A site that combines an exposed strand edge, hydrophobic side chains and charges of both signs poses a chemical problem: a binder has to cover nonpolar surface while compensating the polar groups that it takes out of water. Here that site belonged to a MarR family transcriptional regulator from Pseudomonadota, and the partner was an 87-residue minibinder. All structures and binding effects came from computation, and none was measured.

Target sequence: MTAGGRIDFDTVLLLVGRLNYAWTNTESLLIHLIAGLSGTDKEIATVTFLTLNTTRARIDLVERLSKLDRVDAAERKAILGLTGRIQRHSALRNRYNHCIYAFDPDGQHPRTIQMRIADRKDRLLMGQDTPLDEAALDEIRAALDALAEINRDIWQFISAHKYPA

Starting binder: GPGRVRIRIRSRRPEYNDFARFLARNLVDYHRRRHGTDGDIDVIVNVTDNSILFIITDDDGNRLRFIIFLDDDGEDELYNEYKRLVQ

In silico complex, binder last:
């Protein structure tokens, strides 16, 4: 059996959809960290979060806020651990969220194709096909498990430190 | 010469329709290169709340499916590149 032989269209849709959902839920918890670290309510923290357009900017803000002198050293260490764990999964989410998924007839032989639009050209630049095999899907499944754990740990942190819920 | 290309779009998010058509044309080029075909091409495009699905079929019976997921926060990197291109 070649790589990706039994992997079909519906399975990829489900797993990537679940990855995006888990990611969004976990990233949105940064709102609670912003509120607690900045001493603002959730409404202001939500506006702040939504004003920043990238995961990197949102994480940078949380990390910079955690480094303010008024923040307890143990709190800072815990937050930097959490943001580091989130950061480790952003490359995987970006890989599977910012490519084209291609399937042969009947939804077989899934591949990912990296794409971009060249600034000076009006054409889609398509990179090489990368087979999407069971190992890649297991990587996604492992990321889902990790994100669920990170989500729980952030909520535990929010509760323990009485950040706005 | 190359056959006719027909693109039919069904869309829940009309703001993405021009982008989806742009992608479809480029994916037809990919399909032709992959299968070495010059025949007629049919493309069905479904734009949903969170994805764009492409089904490309040619006269020789070759078929490819493609999907792109859309960012829930309203900003896809590729879509932003497209918007810069068409402005």
């Amino acid at each position: 059996m070649t790589a990706g032989g039994r992997i079909d269209f519906d399975t990829v849709l489900l797993l990537v959809g679940r990855l995006n959902y888990a990611w969004t839920n976990t990233e949105s918890l940064l709102i609670h960290l912003i509120a607690g670290l900045s001493g603002t309510d959730k409404e202001i923290a939500t506006v702040t979060f939504l004003t920043l357009n990238t995961t990197r900017a949102r994480i940078d803000l949380v990390e910079r806020l955690s480094k303010l002198d008024r923040v307890d050293a143990a709190e800072r260490k815990a937050i930097l651990g959490l943001t580091g764990r989130i950061q480790r999964h952003s490359a995987l989410r970006n890989r599977y969220n910012h490519c084209i998924y291609a399937f042969d007839p009947d939804g077989q032989h899934p591949r990912t194709i990296q794409m971009r639009i060249a600034d000076r050209k009006d054409r889609l630049l398509m990179g090489q096909d990368t087979p999407l095999d069971e190992a890649a899907l297991d990587e996604i499944r492992a990321a889902l498990d990790a994100l669920a754990e990170i989500n729980r740990d952030i909520w535990q942190f929010i509760s323990a430190h009485k950040y706005p819920a | 010469g190359p056959g006719r290309v027909r693109i039919r779009i069904r869309s829940r998010r009309p703001e993405y329709n021009d982008f989806a058509r742009f992608l479809a044309r480029n994916l037809v080029d990919y399909h032709r290169r992959r299968h070495g075909t010059d025949g007629d091409i049919d493309v069905i495009v479904n734009v949903t709340d969170n994805s764009i699905l492409f089904i490309i079929t040619d006269d020789d019976g070759n078929r490819l499916r493609f999907i792109i997921f859309l960012d829930d926060d309203g900003e896809d990197e590729l879509y932003n590149e497209y918007k810069r291109l068409v402005q």

Each mutant was made from the parent sequence, meaning the best design up to that point. Residues belong to the binder unless marked as the target's.

## Mutant 1: R63E and I67L

The binder was altered by R63E and I67L, both in strand 4. R63 had grazed target D104 and P105, while I67 had rested against target L13 and Y101. The predicted grip was greatly tightened, and this mutant became the parent sequence.

E63 lay against target P105. L67 kept the backbone hydrogen bond to target Y101, but its side chain now met target F9. Leucine, which branches farther from the backbone, may have fitted this hydrophobic patch better, although neither mutation was tested alone.

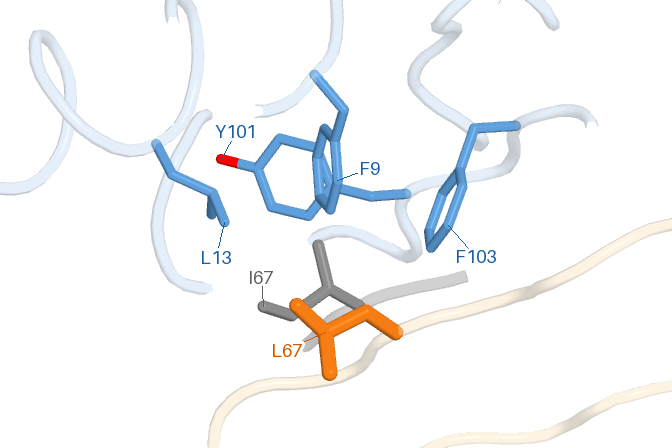
I67L with target F9, L13, Y101 and F103, showing the old side chain in gray, the new one in orange and target residues in blue. Throughout, dashed lines are the polar contacts of just the one model drawn; the discussion ignores those that don't recur across predictions.

## Mutant 2: Y82F

Y82F removed a hydroxyl from a helix 2 residue that had only brushed target I117. Relative to the parent sequence, predicted binding persisted essentially unchanged, and the mutation was not kept. Phenylalanine made the same marginal contact, suggesting that the hydroxyl had contributed little.

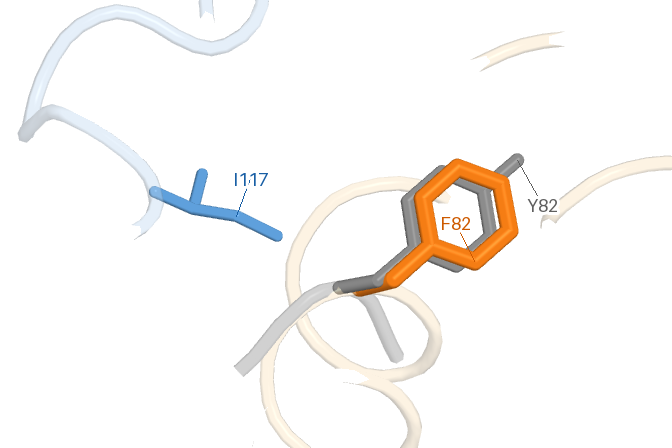
Y82F beside target I117.

## Mutant 3: D71L

Loop residue D71 had formed a hydrogen bond to target H98. With D71L installed, the design proved an equivalent binder in the model, so the parent sequence stood. Leucine leaned on target N97 and H98, while E75 gained a salt bridge to target R93 and a backbone hydrogen bond to target H98. These gains may have offset the lost bond.

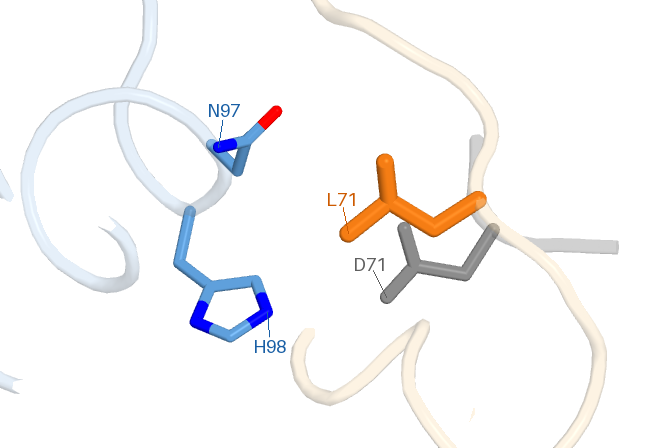
D71L with target N97 and H98.

## Mutant 4: E63L and L85W

E63 in strand 4 had contacted target P105, and L85 in helix 2 had contacted target I117. According to the structural model, E63L with L85W decreased binding, and both were dropped.

L63 still met target P105, but W85 lay against target D122, and R65 lost its packing against target F103. Trading a hydrophobic pairing for a bulky ring beside a carboxylate could have been costly, though the effects of the two mutations could not be separated.

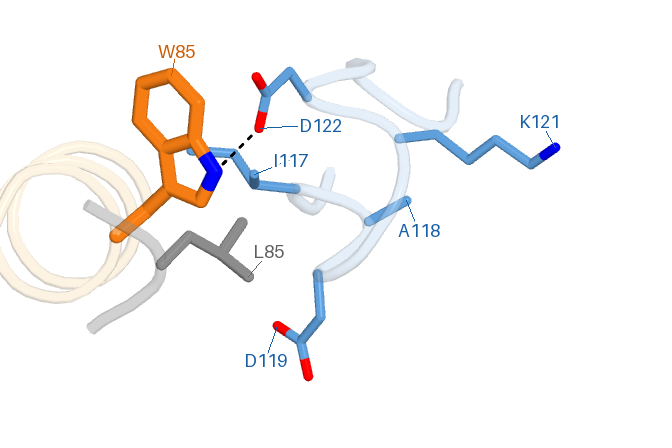
L85W among target I117, A118, D119, K121 and D122.

## Mutant 5: E75L

E75L, at a loop position that had touched target T54, had no appreciable effect on predicted binding and was set aside. Leucine found no lasting partner on the target, so the glutamate's contact had probably been worth little.

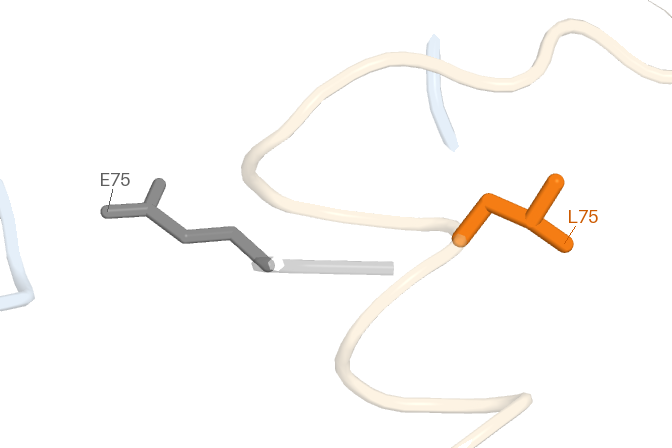
E75L, with the old binder laid onto the new pose and no target residue near enough to draw.

## Mutant 6: I68L and D73S

The binder received I68L in strand 4, where isoleucine had lain against target I100, and D73S in the loop, where aspartate had skimmed target N53. Its modelled grip stayed about as it was, and neither mutation was retained. Both new residues made much the same contacts as the old ones, which plausibly explained the tie.

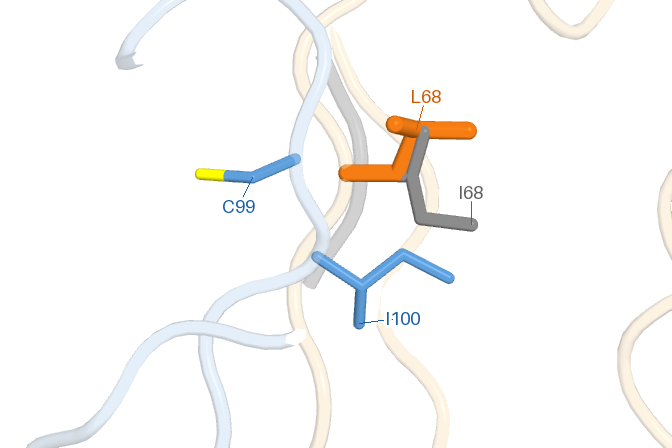
I68L next to target C99 and I100.

## Mutant 7: Y30E and R34I

Y30E and R34I both fell in helix 1. Y30 had hydrogen-bonded to target R111 and D129 and covered target I113, M126 and D129; R34 had sat near the like charge of target R111. Relative to the parent sequence, predicted binding deteriorated, and the pair was discarded.

The binder shifted on the target. E30 touched only target M126, I34 reached target I113, and N26 lost its hydrogen bond to the backbone of target L124. Losing tyrosine's ring and hydroxyl may have outweighed any relief of charge repulsion, but R34I could also have contributed.

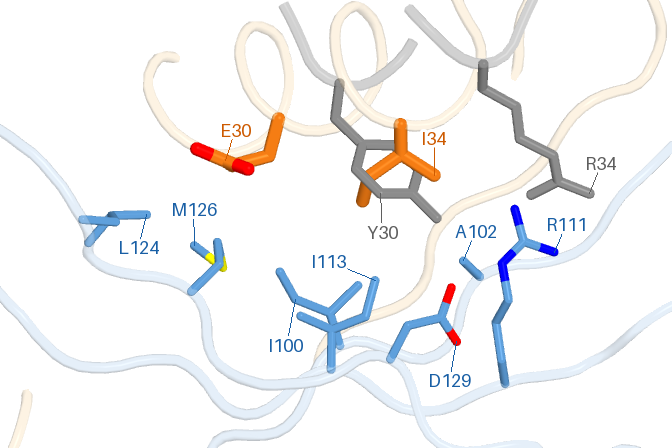
Y30E and R34I with target residues including R111, I113, M126 and D129.

## Mutant 8: R65Y

R65 in strand 4 had packed against target F103 and shared a backbone hydrogen bond with it. With R65Y installed, the design was predicted to be an equivalent binder and was not adopted. Tyrosine preserved both interactions and extended to target D104 and P105, while Y30 lost its packing against target D129. The wider contact apparently brought no net benefit.

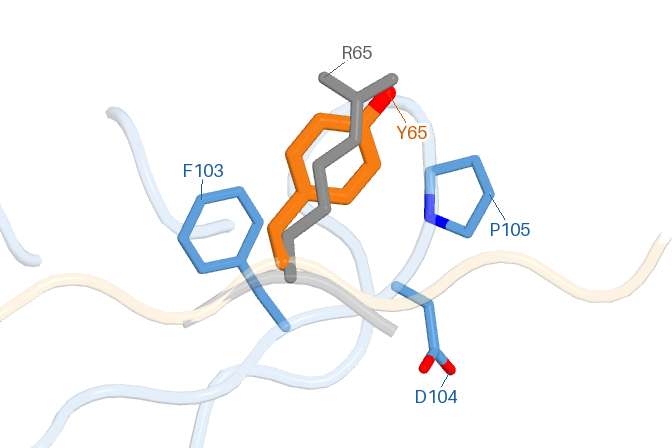
R65Y alongside target F103, D104 and P105.

## Mutant 9: R34Q and I68V

R34 in helix 1 had been close to target R111, and I68 in strand 4 had rested on target I100. According to the structural model, R34Q with I68V sharply decreased binding, and the parent sequence was retained. The mutant could not be placed reliably on the target, so no contacts could explain the decline or assign it to either mutation.

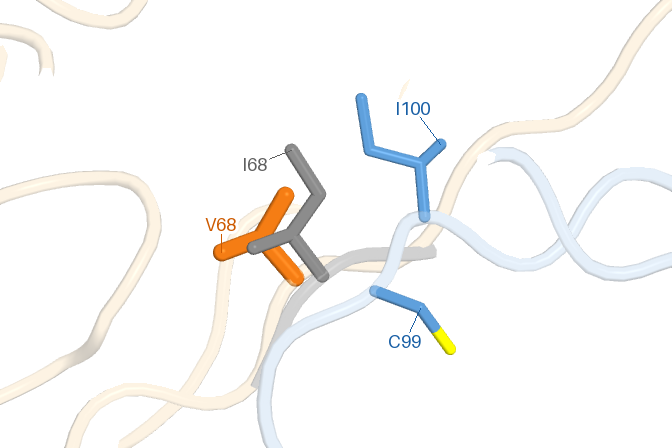
I68V near target C99 and I100, with the mutant laid onto the earlier design's pose.

## Mutant 10: L64E

In strand 4, L64 had made only glancing contact with target F103, D104 and R111. L64E improved predicted binding and entered the parent sequence.

Glutamate formed a salt bridge with target R111, and R34 regained one with target D104. These attractions probably outweighed the repulsion between E64 and target D104, in a charged patch where leucine had offered little.

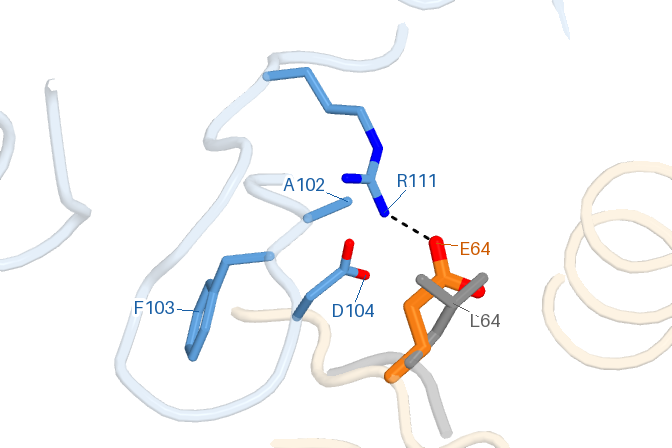
L64E with target A102, F103, D104 and R111.

## Mutant 11: I68K and L78W

The binder was altered by I68K in strand 4 and L78W in helix 2. I68 had contacted target I100, whereas L78 had scarcely reached target I100, M115 and L124. The computed grip was tightened, and both mutations were carried forward.

K68 stayed against target I100 and added a hydrogen bond to the backbone of target H98. W78 spread over target I100, I113, Q114 and M115 and hydrogen-bonded to the backbone of target I113. D71 also gained a salt bridge to target R93. Both new side chains combined nonpolar surface with a hydrogen bond donor, which may have suited this patch, but their separate contributions were unresolved.

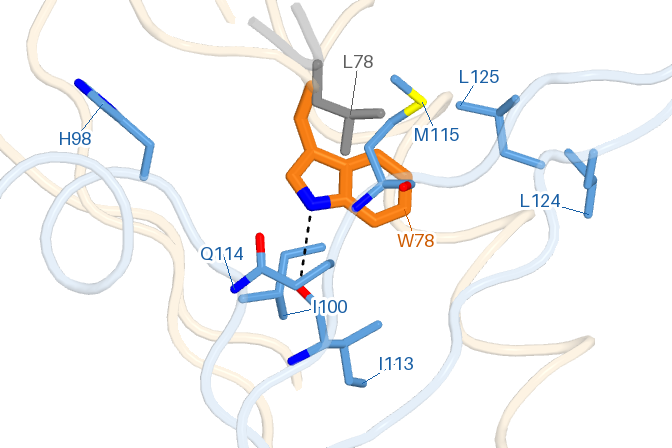
L78W with target residues including I100, I113, Q114 and M115.

## Mutant 12: E63S and W78M

E63S changed the strand residue touching target P105, and W78M replaced the helix 2 ring covering target I100, I113, Q114 and M115. Relative to the parent sequence, expected binding remained about level, and neither was kept.

Serine only grazed target P105. Methionine retained just target I100 and lacked the hydrogen bond, while L23 gained contact with target I100 and R65 with target P105. Such adjustments may have compensated, and neither original side chain appeared indispensable.

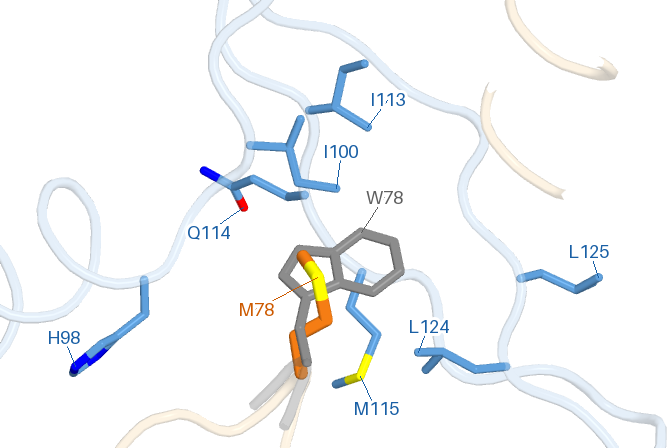
W78M with target residues including H98, I100, I113 and M115.

## Mutant 13: W78F

Besides covering the patch around target I100, W78 had donated a hydrogen bond to the backbone of target I113. With W78F installed, the model gave a comparable binder, and tryptophan stayed. Phenylalanine could not make that bond but contacted target C99, I100, Q114, M115, L124 and M126, suggesting that packing alone could serve here.

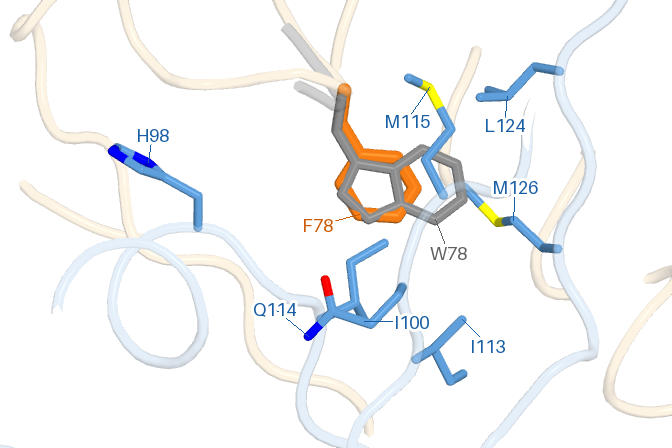
W78F with target residues including I100, Q114, M115, L124 and M126.

## Mutant 14: E64L

E64L returned leucine to the strand position that had formed a salt bridge with target R111. It had essentially no effect on predicted binding, and glutamate was retained.

Leucine lightly touched target F103 and D104, and Y30 lost its hydrogen bond to target R111. The contacts did not explain why reversing an earlier gain cost so little. Perhaps the salt bridge mattered less once K68 and W78 were present.

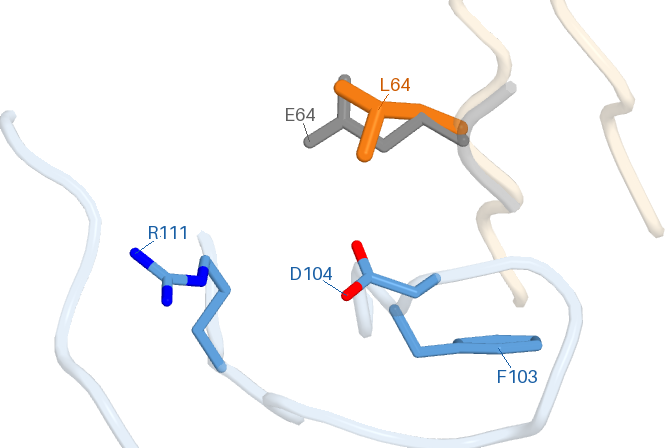
E64L beside target F103, D104 and R111.

## Mutant 15: R65I and E75T

R65 in strand 4 had both packed and hydrogen-bonded with target F103, and loop residue E75 had touched target N94. According to the structural model, R65I with E75T decreased binding, so both were rejected.

I65 kept the backbone bond but lost the packing. T75 formed hydrogen bonds to target H98, while D73 lost its own bond to that residue. Either the uncovering of target F103 or the exchange of loop contacts could have been responsible.

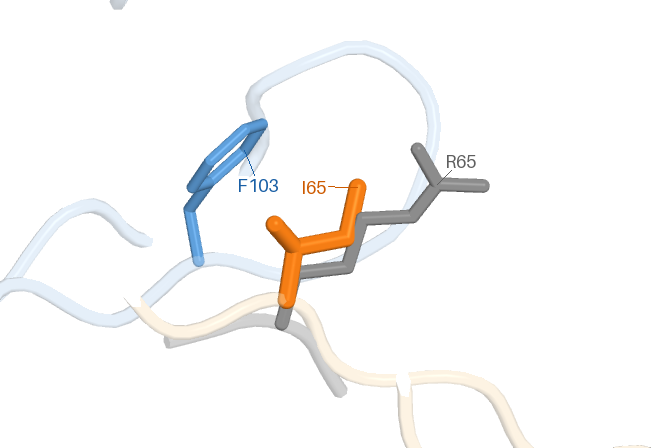
R65I next to target F103.

## The final design and the target's preferences

The best design overall was mutant 11, which carried R63E, L64E, I67L, I68K and L78W and was predicted to bind far better than the starting binder.

Final sequence: GPGRVRIRIRSRRPEYNDFARFLARNLVDYHRRRHGTDGDIDVIVNVTDNSILFIITDDDGNEERFLKFLDDDGEDEWYNEYKRLVQ

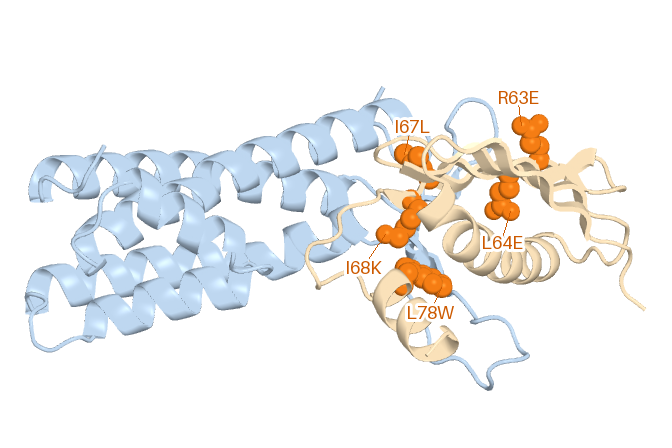
The whole final complex, with the target in pale blue, the binder in pale orange and side chains that differ from the start as orange spheres.

The predictions favored an interface built on strand 4, with the backbone at positions 65 and 67 paired to target F103 and Y101. Hydrophobic F66, L67 and F69 covered target F9, L13, I100, Y101, A102 and I113. Position 65 accepted arginine or tyrosine, both of which lay against target F103. Lysine at 68 was favored together with a large nonpolar residue at 78, where phenylalanine did about as well as tryptophan, as did methionine alongside E63S.

At the charged patch formed by target D104, R111 and D129, the predictions favored keeping tyrosine at 30 and arginine at 34. Glutamate at 64 helped in one background but was dispensable in another, and positions 71, 75 and 82 each tolerated a less polar residue.

The combinations to avoid were R34Q with I68V above all, then Y30E with R34I, E63L with L85W, and R65I with E75T. Each predicted penalty belonged to the pair, since none of these mutations was tested alone.